Scientist: The target is dihydroneopterin aldolase from Streptococcus pyogenes serotype M3, and the site is a mostly helical surface. The binder is an antibody Fv, numbered sequentially along each chain.

Target: MDKIVLEGCRFYGYHGAFKEEQTLGQIFLVDLELSVDLQAASLSDQLTDTVHYGIVFDSVRQLVEGGKFILIERLAGAICEQLFNEFPPIEAIKVAIKKENPPIAGHYKAVGIELERQR

Starting binder: VH: EVQLVQSGAEVKKPGESLKISCKGSGYTNTYFYIGWVRQMPGKGLEWMGLISMLNGDTEYSPSFQGQVTISADKSITTAYLQWSSLKASDTAMYYCARVLNKYTARQMSWGQGTLVTVSS VL: DIVMTQTPLSSPVTLGQPASISCRSSQSLLARFYFYALSWLQQRPGQPPRLLIYEASSRASGVPDRFSGSGAGTDFTLKISRVEAEDVGVYYCMQNLNGLPTFGGGTKVEIK

Colleague: All structures and binding effects here are predictions, not measurements. I label binder residues heavy or light; unlabelled ones are the target's. Initially, heavy Y31 and heavy L54 rest against L63, while light F33 and light F35 cover the stretch around H52 and I55.

Scientist: Is heavy L54M/light F33Y likely to make the binder stickier?

Colleague: No, it is predicted to be less sticky, so the start remains our baseline. Heavy M54 keeps leucine's contacts with L63, G66 and G67, but light Y33 lets go of H52, G54 and F57. That loss may matter, though neither replacement is isolated.

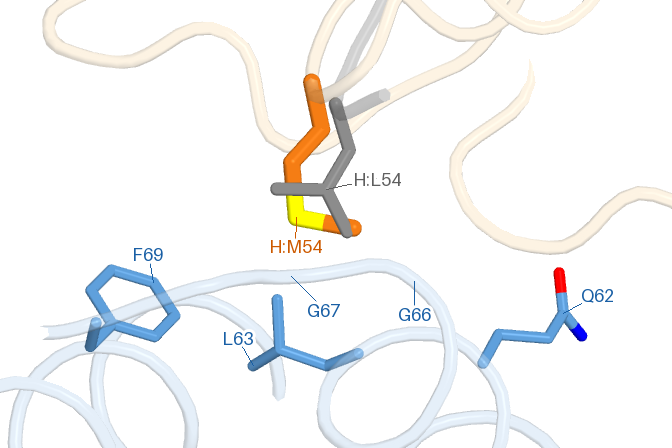
Heavy L54M near L63, G66 and G67, with the old side chain gray, the new orange and target residues blue. Only one of the repeated predictions is pictured each time, with dashes for its possible hydrogen bonds; the text counts only contacts that most of the models share.

Scientist: Tag heavy D57E/light F33S as better, worse or a tie.

Colleague: Slightly better in the prediction, and it becomes the baseline. Light S33 gives up the ring's contact with F57 but hydrogen-bonds to D58 and the G54 backbone, suggesting a small hydroxyl suits this spot. Heavy 57 makes no lasting contact either way.

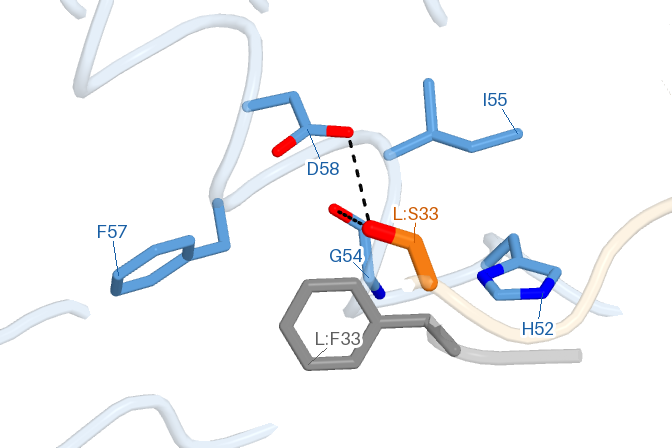
Light F33S near G54, F57 and D58.

Scientist: Would heavy K102L/light S33Y strengthen the grip?

Colleague: No, the modelled grip weakens. Heavy 102 loses its backbone hydrogen bond to Q62. Light Y33 still bonds to D58 but no longer to the G54 backbone. Either loss could contribute.

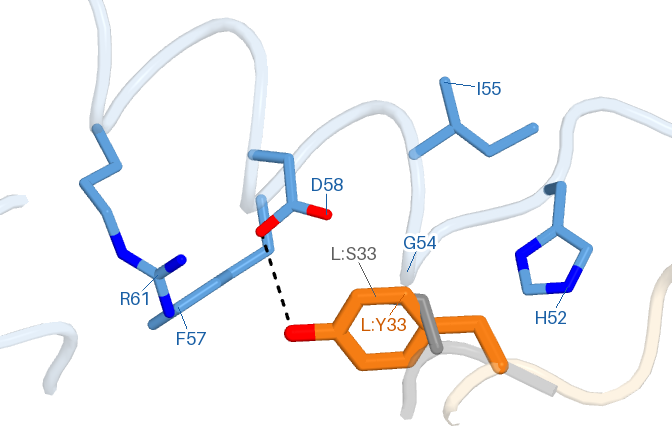
Light S33Y near H52, G54 and D58.

Scientist: How would you describe the impact of heavy N29S/Y31F?

Colleague: Negligible, by prediction, so the baseline stands. Heavy 29 moves its hydrogen bond from E81 to Q82. Heavy F31 leaves F69 and A78 but lies against Q62, L63 and Q82, so tyrosine's hydroxyl may be dispensable.

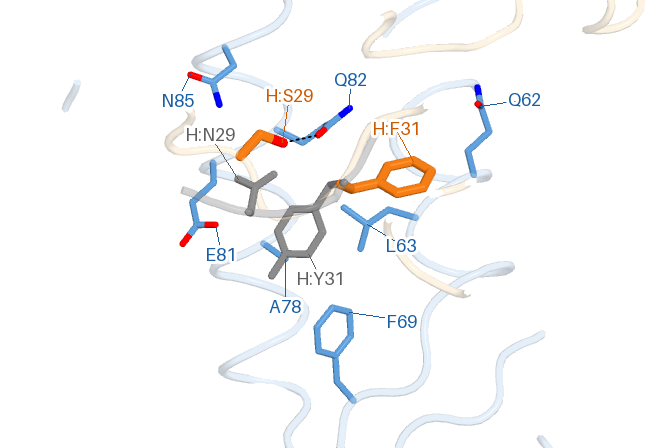
Heavy N29S/Y31F near L63, E81 and Q82.

Scientist: Summarise the consequence of heavy Y31S/light E55L.

Colleague: Greatly reduced predicted binding. Heavy S31 touches only L63, whereas tyrosine also reaches F69, A78 and Q82. Light 55 stays against I55. Uncovering the hydrophobic patch is a plausible cause, although the light chain also loses a charge.

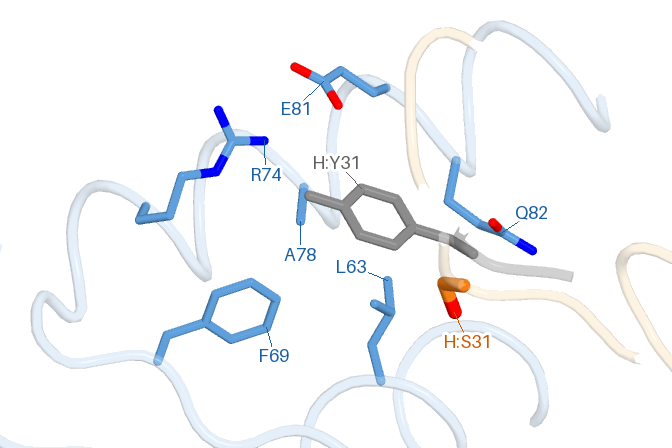
Heavy Y31S near L63, F69 and A78.

Scientist: Is heavy L54S/Q107L likely to be stickier?

Colleague: No, it is expected to be far less sticky, with no reliable placement to inspect. In the baseline, heavy L54 covers L63, G66 and G67, while heavy Q107 only grazes the target. Serine may be too small and polar to substitute for leucine.

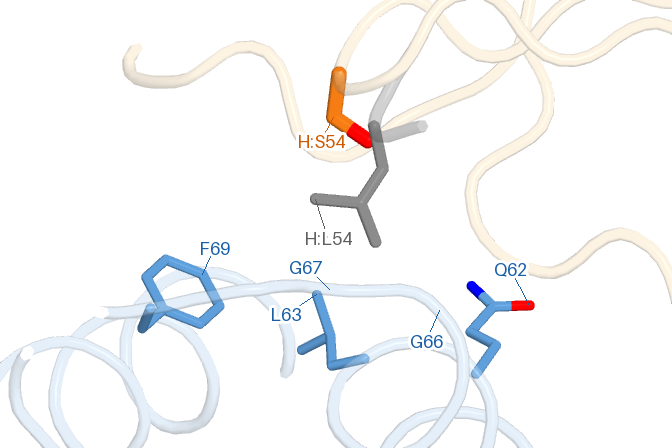
Heavy L54S near L63, G66 and G67.

Scientist: Better, worse or a tie for heavy Y31Q/Q107Y?

Colleague: Far worse, as computed, and the arrangement is too uncertain to assign contacts. Polar glutamine may cover L63, F69 and A78 poorly, but the added bulk at heavy 107 could also hurt.

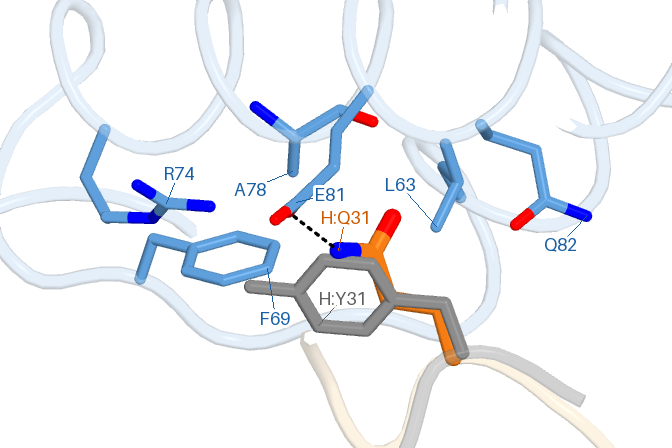
Heavy Y31Q near L63, F69 and A78.

Scientist: Would heavy M108D/light F35Y tighten the hold?

Colleague: Yes, predicted binding strengthens slightly, and this mutant becomes the baseline. Light Y35 keeps the ring against H52 and I55, while heavy 108 still has no steady partner. Elsewhere, heavy N101 trades its hydrogen bond to S59 for bonds to E86 and the I55 backbone, so the benefit may be indirect.

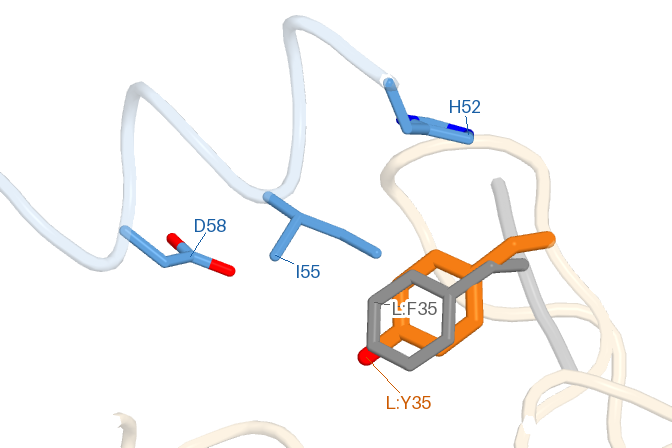
Light F35Y near H52, I55 and D58.

Scientist: What impact does heavy M53L/light R32K have?

Colleague: Most likely negligible, the prediction says, so neither is kept. Heavy 53 remains without stable contact, and lysine at light 32, like arginine, leaves a positive charge beside positive R61.

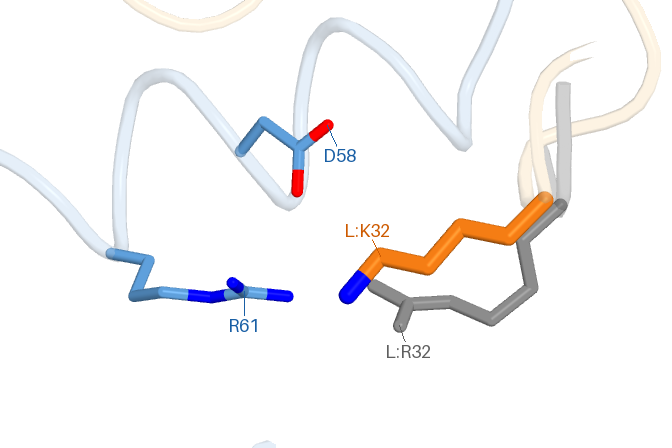
Light R32K near D58 and R61.

Scientist: Sum up light S33Y/Y35F.

Colleague: Reduced modelled binding. Light Y33 adds packing against H52 and a hydrogen bond to D58, but light F35 loses H52, and heavy N101 and heavy T104 lose I55. Local gains apparently fail to offset the wider losses.

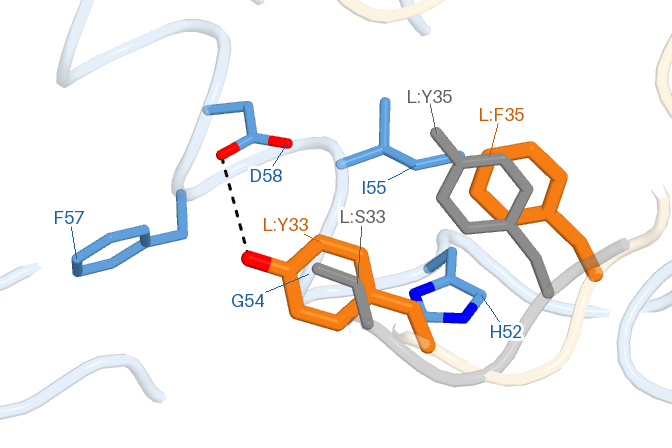
Light S33Y/Y35F near H52, I55 and D58.

Scientist: Is heavy Y103H likely to add stickiness?

Colleague: No, it is computed to be less sticky. Tyrosine lies against both D58 and R61, whereas histidine keeps only D58. As the sole replacement, it suggests that the larger ring's reach along this helix matters.

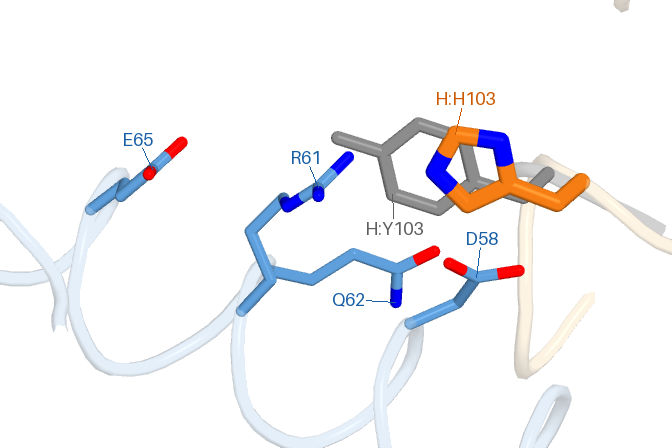
Heavy Y103H near D58 and R61.

Scientist: How would you tag light Y35F alone?

Colleague: Slightly worse, by prediction. Both rings meet H52 and I55, but neighbouring light S33 loses H52 and G54. Tyrosine's hydroxyl may help seat this loop.

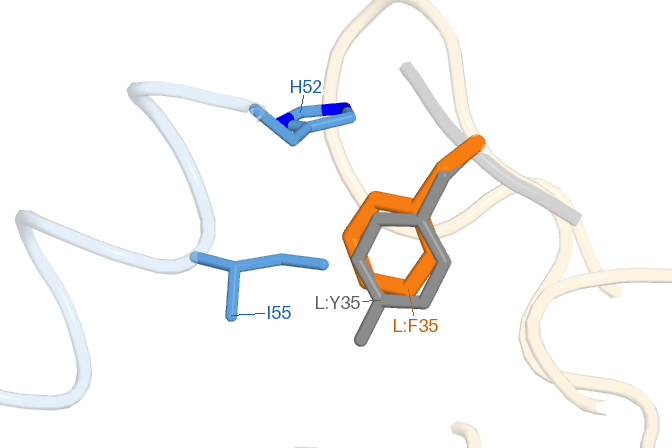
Light Y35F near H52 and I55.

Scientist: Would heavy V99L strengthen the grip?

Colleague: Yes, it strengthens predicted binding and joins the baseline. Neither side chain steadily touches the target, yet heavy N101 gains packing against S59, heavy Y103 reaches Q62, and light S33 bonds to D58. The larger leucine may support the binding loops from behind.

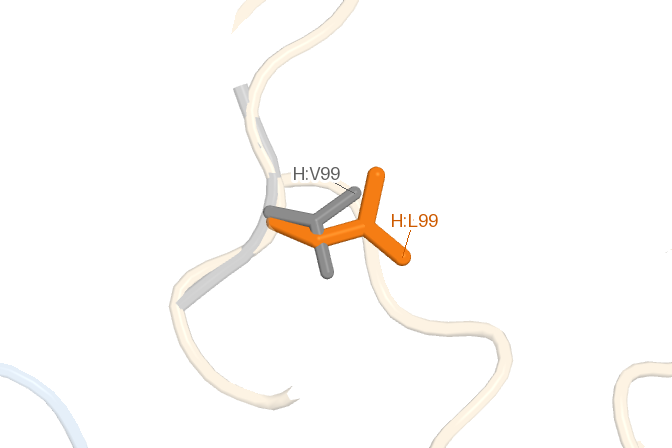
Heavy V99L, with no target residue close enough to draw.

Scientist: Describe the impact of light Y34Q/S57L.

Colleague: It is expected to be negligible, leaving the baseline unchanged. Light 34 bonds to H52 through its backbone, which glutamine preserves. Light 57 goes from brushing T48 to resting against L47, without evident benefit.

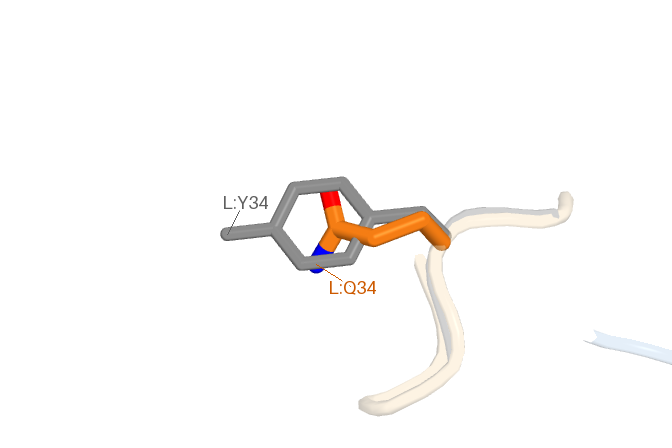
Light Y34Q, with no target residue close enough to draw.

Scientist: What is the binding consequence of light S33W/Y35L?

Colleague: Sharply reduced binding is predicted. Light W33 spreads over H52, G54 and F57, while light L35 keeps H52 and I55 but loses G54 and D58. Both positions lose their hydrogen bonds to D58, and tryptophan's extra surface apparently cannot compensate.

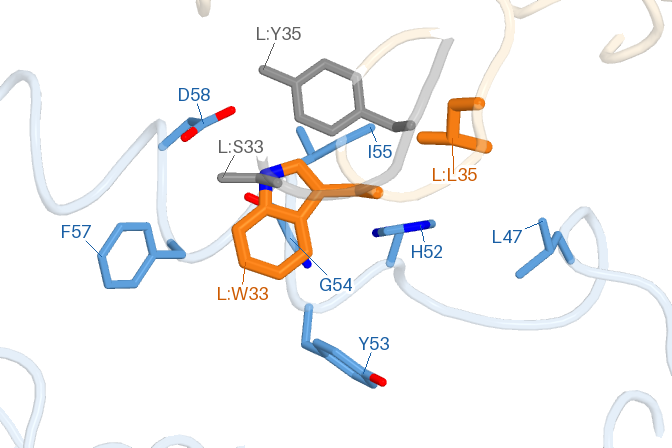
Light S33W/Y35L near H52, G54, I55 and D58.

Scientist: Is heavy L54F/N101G likely to be stickier?

Colleague: No, far less sticky in the prediction, with no dependable bound arrangement. Glycine removes the side chain that engages I55, S59 and E86 and may loosen the loop. Phenylalanine may also fit poorly beside L63 and G66; the effects cannot be separated.

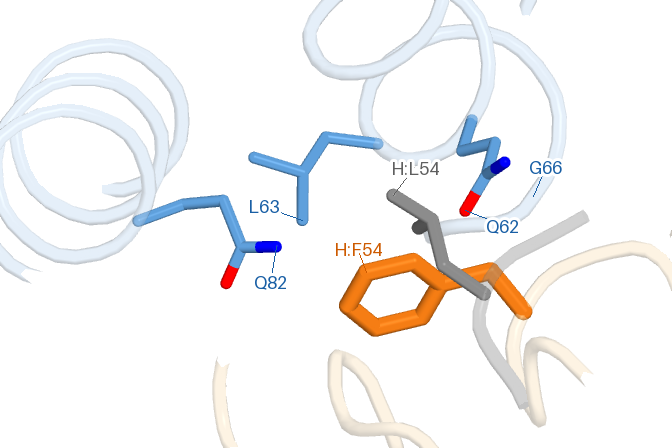
Heavy L54F near Q62, L63 and G66, with the old binder laid onto the new pose.

Scientist: Which tag fits light A31S/P101A?

Colleague: Slightly better, as modelled, making it the baseline. Neither position has a steady target contact before or after, so the contacts do not explain the gain.

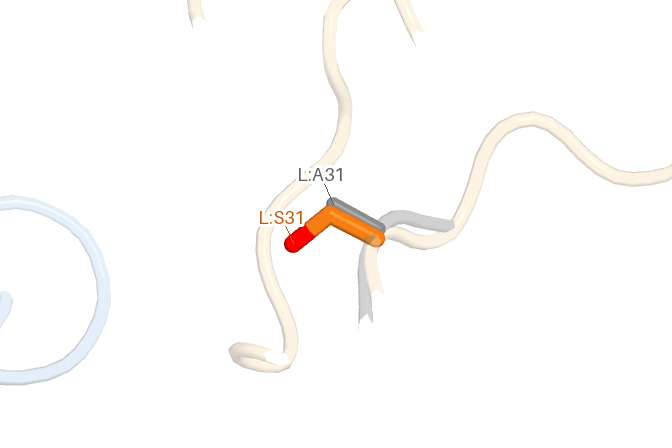
Light A31S, with no target residue close enough to draw.

Scientist: On this baseline, would light S33W/Y35L strengthen the grip?

Colleague: No, the predicted grip is far weaker. This time light W33 does bond to D58, but light L35 again loses G54 and D58. A missing bond at light 33 therefore cannot explain both results; its bulk, or losing the ring at light 35, might.

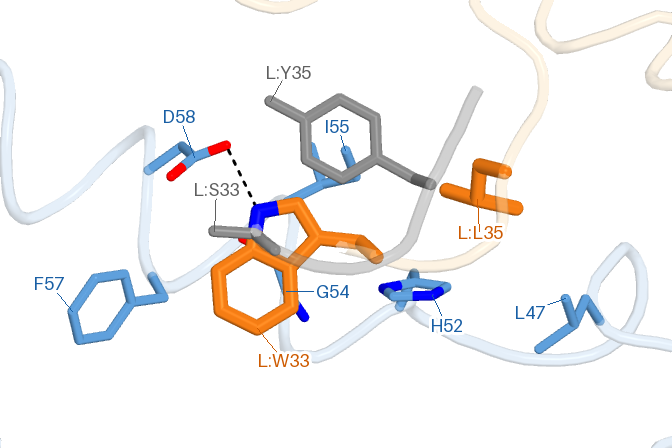
Light S33W/Y35L near L47, H52, G54 and D58.

Scientist: Which mutant comes out best overall?

Colleague: The one carrying heavy D57E/V99L/M108D and light A31S/F33S/F35Y/P101A. Its predicted binding is far better than the start's, and its interface is modelled with confidence.

Final binder: VH: EVQLVQSGAEVKKPGESLKISCKGSGYTNTYFYIGWVRQMPGKGLEWMGLISMLNGETEYSPSFQGQVTISADKSITTAYLQWSSLKASDTAMYYCARLLNKYTARQDSWGQGTLVTVSS VL: DIVMTQTPLSSPVTLGQPASISCRSSQSLLSRSYYYALSWLQQRPGQPPRLLIYEASSRASGVPDRFSGSGAGTDFTLKISRVEAEDVGVYYCMQNLNGLATFGGGTKVEIK

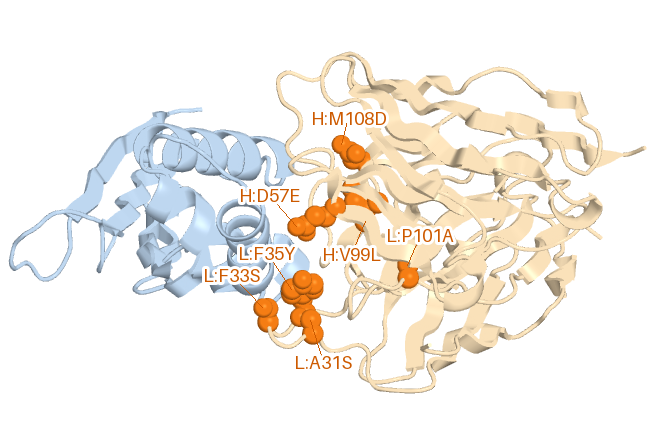
The whole final complex, with the target pale blue, the binder pale orange and side chains that differ from the start as orange spheres.

Scientist: What does this target want from a binder?

Colleague: The predictions favor hydrophobic cover around L63, with an aromatic ring at heavy 31 and leucine at heavy 54. Around D58 they favor a small hydroxyl at light 33 and tyrosines at light 35 and heavy 103. Heavy N101 supplies polar links to the I55 backbone and E86, while leucine at heavy 99 seems to help indirectly.

They disfavor small or polar substitutes on the hydrophobic patch, bulky rings at light 33, leucine at light 35, and phenylalanine at heavy 54 paired with glycine at heavy 101. The preferences at heavy 99, heavy 103 and light 35 have support from single replacements; the rest are inferred from pairs.